User: The target is an IrrE N-terminal-like domain-containing protein from Bradyrhizobium.

Target sequence: MVITDLKRHFLKLCADEEVDVQWCDNPLKALALSGELEFIRTPCITSEIAYAVAMHELGHIKSRNRSTEQIARERAAWDWARRNALKWTPRMEAYAAASLRWYEDQPSEPAGKPDNQ

Starting antibody Fv, with heavy (H:) and light (L:) chains each numbered sequentially: VH: QVQLVQSGAEVKKPGASVKVSCKASGYTDDLVFNHWVRQAPGQGLEWMGTILIVIGSTNYAQKFQGRVSMTRDTSTSTVYMELSSLRYEDTAVYYCARDSDVVEEDDDELIYELQVYWGQGTLVTVSS VL: QSVLTQPASVSGSPGQSITISCTGTSSDFGGYSEFSWYQQHPGKAPKLMIYEDSERPSGVSSRFSGSKSGNTASLTISGLQAEDEADYYCFSLGSNFSGVFGGGTKLTVL

The predicted pose of the binder on its target:
């Protein structure tokens, strides 16, 4: 697989939707901000999983899920990523499942907490 | 070059616990899965569970649910598997295996392949 | 709970081709499941031969090929050589990062 095709696809979607992108080194610092200026921070796309993370952050902006429960917003973002990816592989799906498992194991959170932050 | 080095062989009594460590040396990425796989003498490979290194999220084979715990310490590049309430049938070689995406640049393209690195195995013997 | 069924043994003569099958249910092969094949020589850790159903990592001979059709994954070894004599396992990591190995197949080169 050519990872550059996945990276180009993500960047094209961001350009089409006027979403600014900042690369980061720490995947735990990934975030998405929506509003007047839409912004994503995500790891450089050098792997299938890094692409899935980037698409998930874009999914937070594009899924438009406004649930007060973080797990519901996370599911919607992963579902959007899955549906809109150039290619969605078993490793990408495994990562999504592992990420959701982490949230499912957490206590309920207060409403309004920013996603993936 | 990535290498996985596991802790040494152990002899345990029924009902005890064992904790096996697996330390990665060389460059590793935290956006990877680490698997634990065991092999009883003369038997096939048996998947025990998987941990996503970056966040520590785990999934265990149903057979081991409630007896196994997989953890990691990203600061030392080490993963752990602890198996409790040991039985005679838990006698096996325990392997850690880690997925790794190897990416090469070729004229502005990133070409990847999957590699799976295996530890040397840790013999755990359960006997009276 | 899933069981991936492999023949217990297969054999072939040097230079021939053989195929090892790995059969499961539609749940094993549906969704975002991917299949890998591992080779294991006695006393050694397994070695990845095939990933993503048909891809070979660097260092694996082109004599090894993988495919998936219906509820069956297949490993084909062409031009059999003595060093191909080993145990072979299929492995599936499902969409909930839940793994399962097949029972293993002993390949004998006669």
């Amino acid at each position: 697989m050519v990872i550059t095709d996945l990276k180009r696809h993500f960047l094209k979607l961001c350009a089409d939707e006027e979403v600014d992108v900042q690369w980061c080194d720490n995947p735990l610092k990934a975030l998405a901000l929506s509003g007047e200026l839409e912004f994503i921070r995500t790891p450089c796309i050098t792997s299938e999983i890094a692409y899935a993370v980037a698409m998930h952050e874009l999914g937070h902006i594009k899924s438009r899920n406004r649930s007060t429960e973080q797990i519901a917003r996370e599911r919607a973002a992963w579902d959007w990523a899955r549906r809109n990816a150039l290619k969605w592989t078993p490793r990408m799906e495994a990562y999504a499942a592992a990420s959701l498992r982490w949230y499912e194991d957490q206590p309920s959170e207060p409403a309004g907490k920013p996603d993936n932050q | 070059q990535v290498q996985l080095v596991q802790s040494g062989a152990e002899v345990k009594k029924p009902g005890a616990s064992v904790k096996v460590s697996c330390k990665a040396s060389g460059y590793t990425d935290d956006l990877v899965f680490n698997h634990w796989v065991r092999q009883a003498p003369g038997q096939g490979l048996e998947w025990m569970g998987t941990i996503l290194i970056v966040i520590g999220s785990t999934n265990y084979a149903q057979k081991f649910q409630g007896r196994v715990s997989m953890t990691r310490d990203t600061s030392t590049s080490t993963v752990y598997m602890e198996l409790s309430s040991l039985r005679y049938e838990d006698t096996a070689v325990y392997y850690c295996a880690r997925d790794s995406d190897v990416v090469e640049e070729d004229d502005d393209e990133l070409i990847y392949e999957l590699q799976v690195y295996w530890g040397q195995g840790t013999l755990v013997t359960v006997s009276s | 709970q899933s069981v991936l069924t492999q023949p217990a043994s297969v054999s072939g003569s040097p230079g021939q081709s053989i195929t090892i099958s790995c059969t499961g249910t539609s749940s094993d092969f549906g969704g975002y499941s991917e299949f890998s094949w591992y080779q294991q020589h006695p006393g050694k850790a397994p070695k990845l031969m095939i990933y993503e159903d048909s891809e070979r990592p660097s260092g694996v001979s082109s004599r090894f090929s993988g495919s998936k059709s219906g509820n069956t994954a297949s490993l084909t070894i062409s031009g059999l050589q003595a060093e191909d004599e080993a145990d072979y396992y299929c492995f599936s990591l499902g969409s909930n990062f839940s793994g399962v190995f097949g029972g293993g197949t002993k390949l004998t080169v006669l």

All structures and binding outcomes here are computational predictions, and none has been measured.

What does L:E52D do in the first round?

Model: Predicted affinity is essentially unchanged. L:Glu52 lies near the target's Glu48, and the shorter aspartate leaves the same two negative charges close together. The starting design remains the current lead.

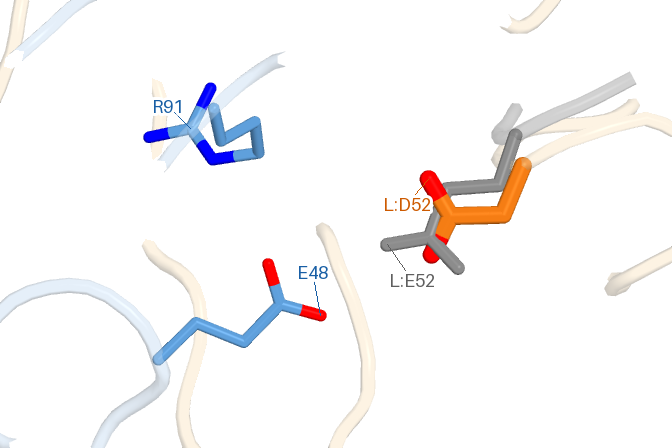
L:E52D beside target Glu48 and Arg91, with the old side chain in gray, the new one in orange and target residues in blue. These views use one predicted model apiece and draw its polar contacts as dashes; the text counts only contacts that most of the models share.

User: What about H:Y112R?

Model: Predicted affinity increases, and this becomes the current lead. In CDR-H3, H:Tyr112 rests against target Ile3 and Glu48 and hydrogen bonds to Arg91. Arginine keeps the Ile3 contact, forms a salt bridge with Glu48 and adds a backbone hydrogen bond to target Met1. Nearby target Arg91 shares its positive charge, but pairing with Glu48 probably outweighs that cost.

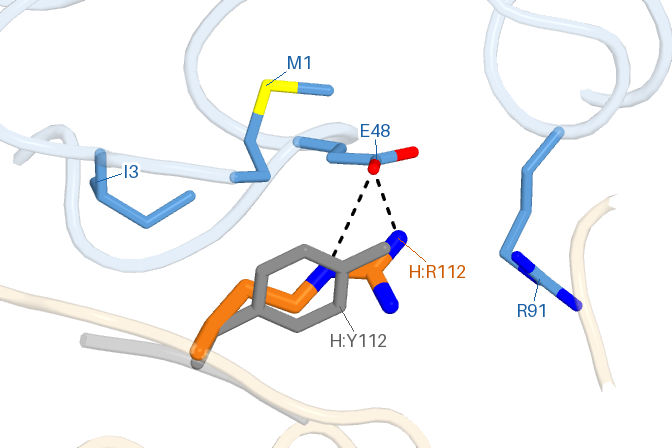
H:Y112R among target Met1, Ile3, Glu48 and Arg91.

User: How does L:Y32G fare?

Model: Expected affinity stays about level, so the swap is not kept. In CDR-L1, L:Tyr32 spreads across target Arg82, Trp88, Pro90 and Glu93, whereas glycine only grazes Pro90. The contacts do not explain why losing the ring costs so little.

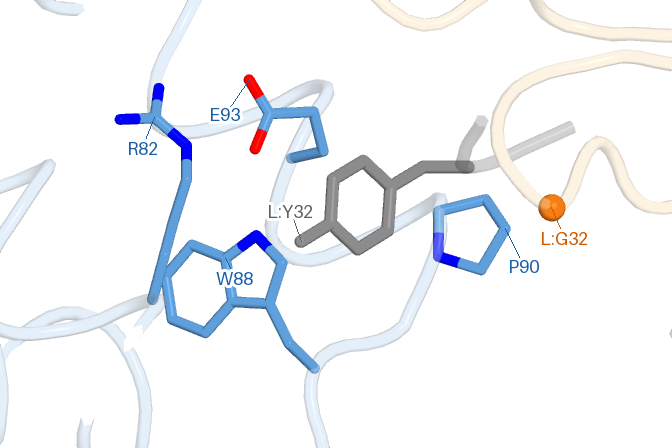
L:Y32G facing target Arg82, Trp88, Pro90 and Glu93.

User: And L:Y32I at the same position?

Model: Predicted affinity again hardly moves, and tyrosine stays. Isoleucine still meets target Trp88, Pro90 and Glu93 but misses Arg82. With three such different residues performing alike, this side chain seems to contribute little overall, despite the surface it covers.

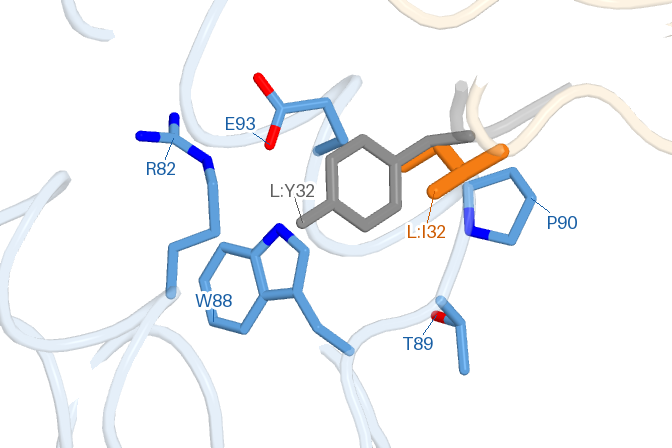
L:Y32I with target Arg82, Trp88, Thr89, Pro90 and Glu93.

User: What happens with H:D101E?

Model: This swap is expected to enhance affinity and joins H:Y112R in the current lead. H:Asp101, in CDR-H3, touches only Ser47 on the target. Glutamate also lies against Glu48 and Arg91, hydrogen bonds to the backbone of Glu48 and Ile49, and forms a salt bridge with Arg91.

Target Glu48 and Ile49 begin a helix, where exposed backbone NH groups often welcome a carboxylate. The extra methylene plausibly gives the reach to use that site, despite Glu48's own negative charge.

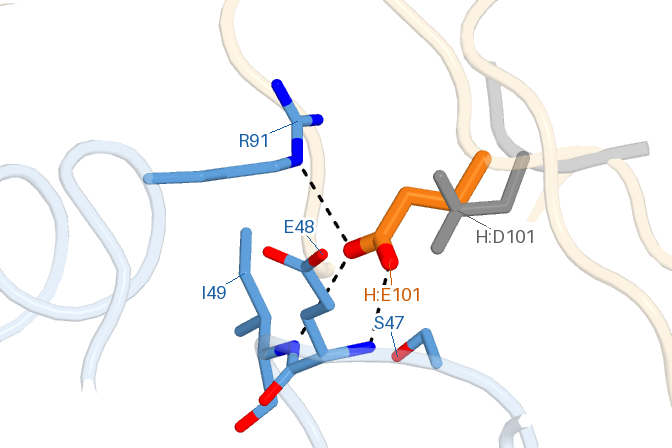
H:D101E next to target Ser47, Glu48, Ile49 and Arg91.

User: What is the result of H:I55F?

Model: Computed affinity is about the same, so the current lead stands. H:Ile55, in CDR-H2, contacts target Ser99 and Trp102, and phenylalanine extends to Leu28 as well. Other contacts come and go, including the loss of H:Glu101's salt bridge to target Arg91, so gains and losses may cancel.

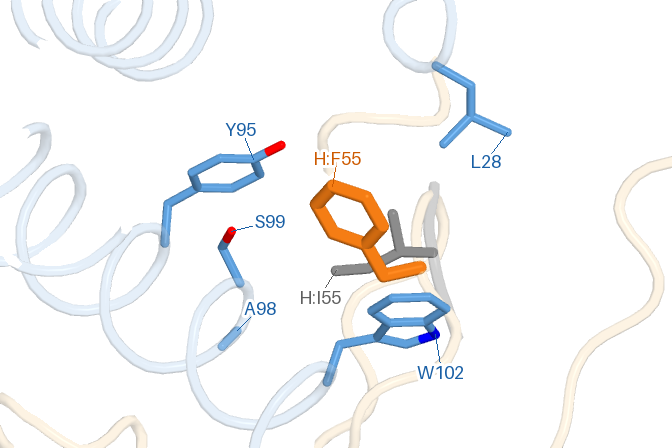
H:I55F near target Leu28, Tyr95, Ala98, Ser99 and Trp102.

User: How about H:S57I together with L:F97T?

Model: Predicted affinity decreases, and neither swap is carried forward. H:Ser57 hydrogen bonds to the backbone of target Ala98. Isoleucine touches Ala98 and Arg101 but has no hydroxyl to make that bond. In CDR-L3, L:Phe97 leans on target Ala98, while the smaller threonine meets Ala94 instead. Losing either the hydrogen bond or the aromatic cover on this helix could hurt, and the round cannot separate them.

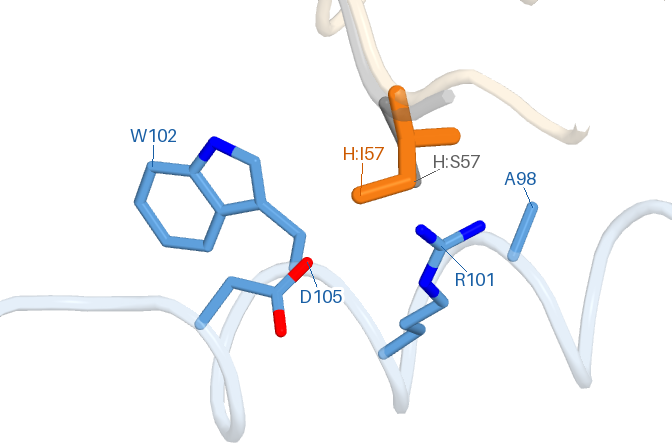
H:S57I alongside target Ala98, Arg101, Trp102 and Asp105.

User: What does L:E34Q do?

Model: It leaves predicted affinity much as it is and is not adopted. Both glutamate and glutamine at this CDR-L1 position sit against target Pro90, which suggests that the contact does not need a negative charge.

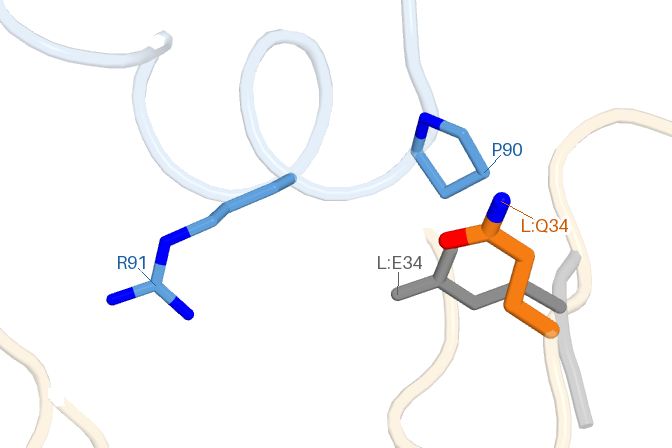
L:E34Q beside target Pro90 and Arg91.

User: And H:V32P?

Model: It is expected to reduce affinity, so valine stays. Either residue at this CDR-H1 position only brushes target Arg91. However, neighboring H:Leu31 loses contact with target Ala50 and Tyr95, and H:Asp99 loses a backbone hydrogen bond to Arg91. Proline restricts the backbone and lacks an amide hydrogen, so it may disturb the loop that positions H:Leu31.

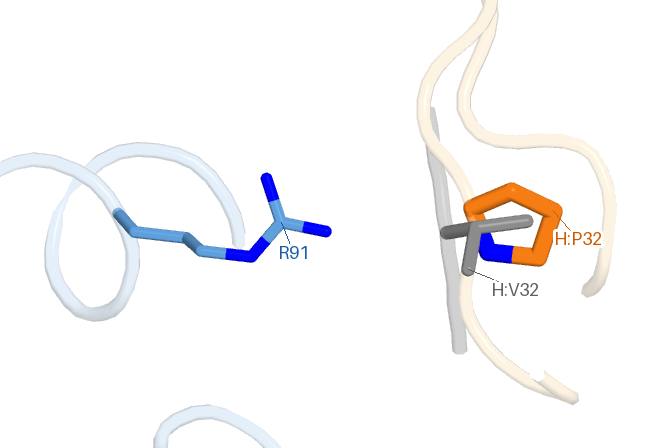
H:V32P near target Arg91.

User: What comes of pairing H:I55L with L:E34D?

Model: Predicted affinity increases, and both swaps enter the current lead. H:Leu55 touches target Ser99 and Trp102, as isoleucine does, and L:Asp34 keeps the contact with target Pro90. Elsewhere, H:Phe33 gains contact with target Ala98 while H:Asn59 loses its packing against target Arg101. A subtly better fit is possible, but the contacts offer no clear explanation, and neither swap can be credited alone.

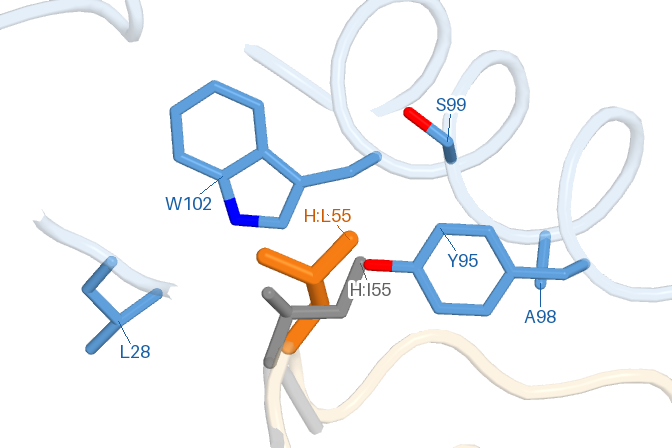
H:I55L among target Leu28, Tyr95, Ala98, Ser99 and Trp102.

User: How does H:I111V turn out?

Model: There is no appreciable change in predicted affinity, and isoleucine is retained. H:Ile111 lies against target Val2, while the shorter valine only skims Met1. That side-chain contact at the target's N-terminus appears dispensable.

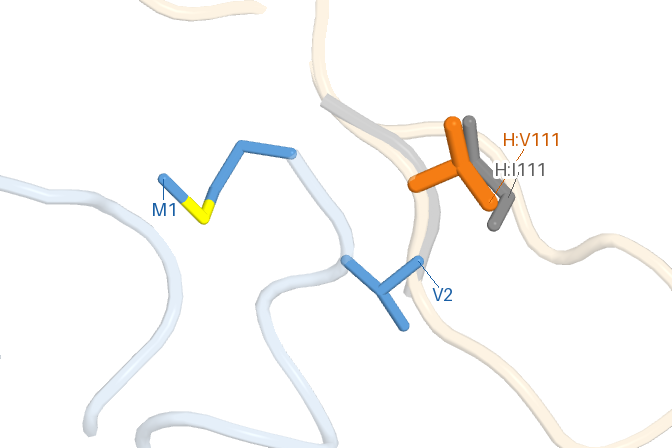
H:I111V by target Met1 and Val2.

User: What about H:R112D?

Model: Predicted affinity decreases sharply, so arginine stays. Aspartate preserves the backbone hydrogen bond to target Met1 and the contact with Ile3, but the salt bridge with Glu48 gives way to a pair of negative charges. H:Glu101 also loses its hydrogen bond to the backbone of target Ile49. Positive arginine outperforms neutral tyrosine, and negative aspartate falls far behind arginine, which points to charge matching with Glu48.

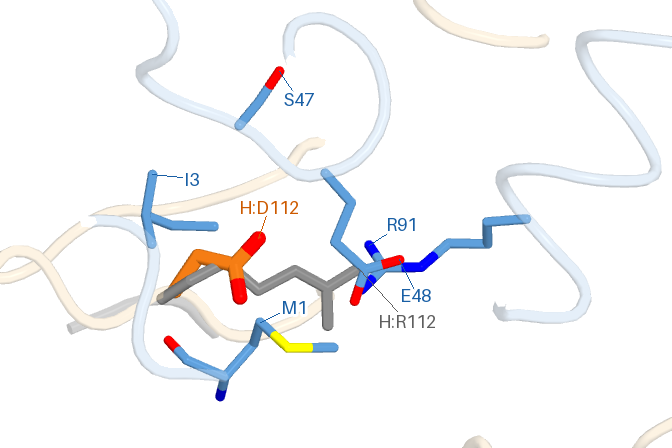
H:R112D with target Met1, Ile3, Ser47, Glu48 and Arg91.

User: And H:L55F combined with H:R112D?

Model: The pair is expected to reduce affinity greatly, and the current lead is unchanged. H:Phe55 adds target Leu28 and Tyr95 to leucine's contacts with Ser99 and Trp102. H:Asp112 again faces target Glu48 with a like charge in place of the salt bridge. Since H:R112D alone causes a large predicted loss, it is the likely cause here, and the added aromatic contacts do not rescue it.

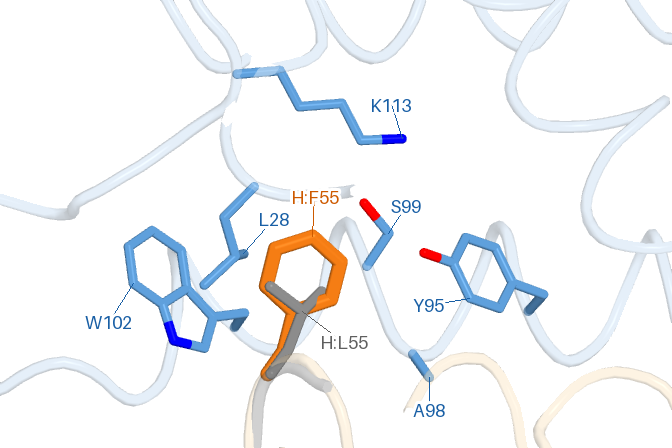
H:L55F with target Leu28, Tyr95, Ala98, Ser99, Trp102 and Lys113.

User: What does H:E101D do?

Model: Predicted affinity decreases, so glutamate is kept. Aspartate still touches target Ser47 and hydrogen bonds to the Glu48 backbone, but it loses the bond to Ile49 and the close fit against Glu48 and Arg91. It fares worse even though it makes a salt bridge with Arg91, which glutamate lacks in the current lead. Reach and fit therefore explain glutamate's advantage better than that salt bridge does.

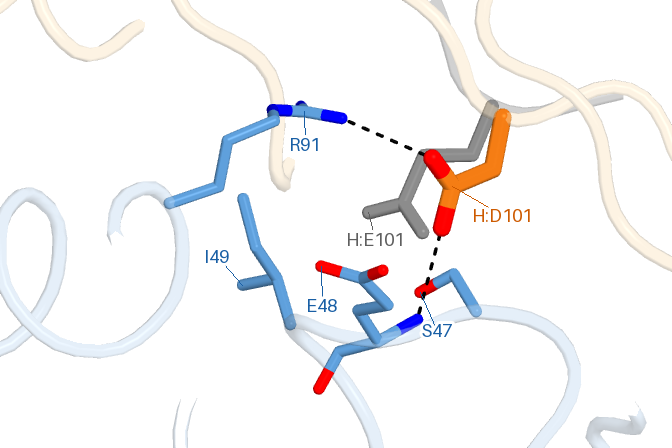
H:E101D next to target Ser47, Glu48, Ile49 and Arg91.

User: Which design is best overall?

Model: The one carrying H:I55L, H:D101E, H:Y112R and L:E34D. Its predicted affinity is far higher than the starting design's, and its interface is modelled with confidence.

Final sequence: VH: QVQLVQSGAEVKKPGASVKVSCKASGYTDDLVFNHWVRQAPGQGLEWMGTILIVLGSTNYAQKFQGRVSMTRDTSTSTVYMELSSLRYEDTAVYYCARDSEVVEEDDDELIRELQVYWGQGTLVTVSS VL: QSVLTQPASVSGSPGQSITISCTGTSSDFGGYSDFSWYQQHPGKAPKLMIYEDSERPSGVSSRFSGSKSGNTASLTISGLQAEDEADYYCFSLGSNFSGVFGGGTKLTVL

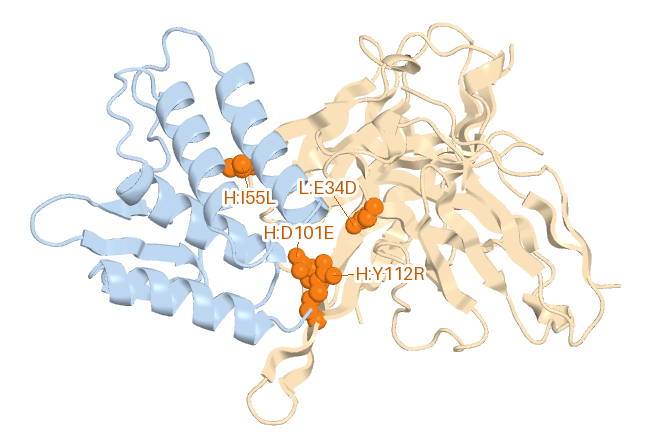
The whole final complex, with the target in pale blue, the binder in pale orange and side chains that differ from the start as orange spheres.

User: What does this target want from a binder?

Model: The predictions most clearly favor two CDR-H3 residues: a positive H:Arg112 to pair with target Glu48, and H:Glu101, long enough to hydrogen bond to the backbone of both Glu48 and Ile49.

Hydrophobic H:Leu31, H:Phe33 and H:Leu52 cover the target helix around Tyr95, though no swap tests them. The predictions favor H:Leu55 and L:Asp34 as a pair, and likewise keeping the small hydrogen-bonding H:Ser57 with aromatic L:Phe97. L:Tyr32, L:Glu52 and H:Ile111 tolerate the swaps tried.

The predictions argue against aspartate in place of H:Arg112 or H:Glu101, proline in place of H:Val32, and H:S57I combined with L:F97T. Extra bulk, as with H:Phe55, can add contacts without raising predicted affinity, so charge and reach around target Glu48 deserve attention first.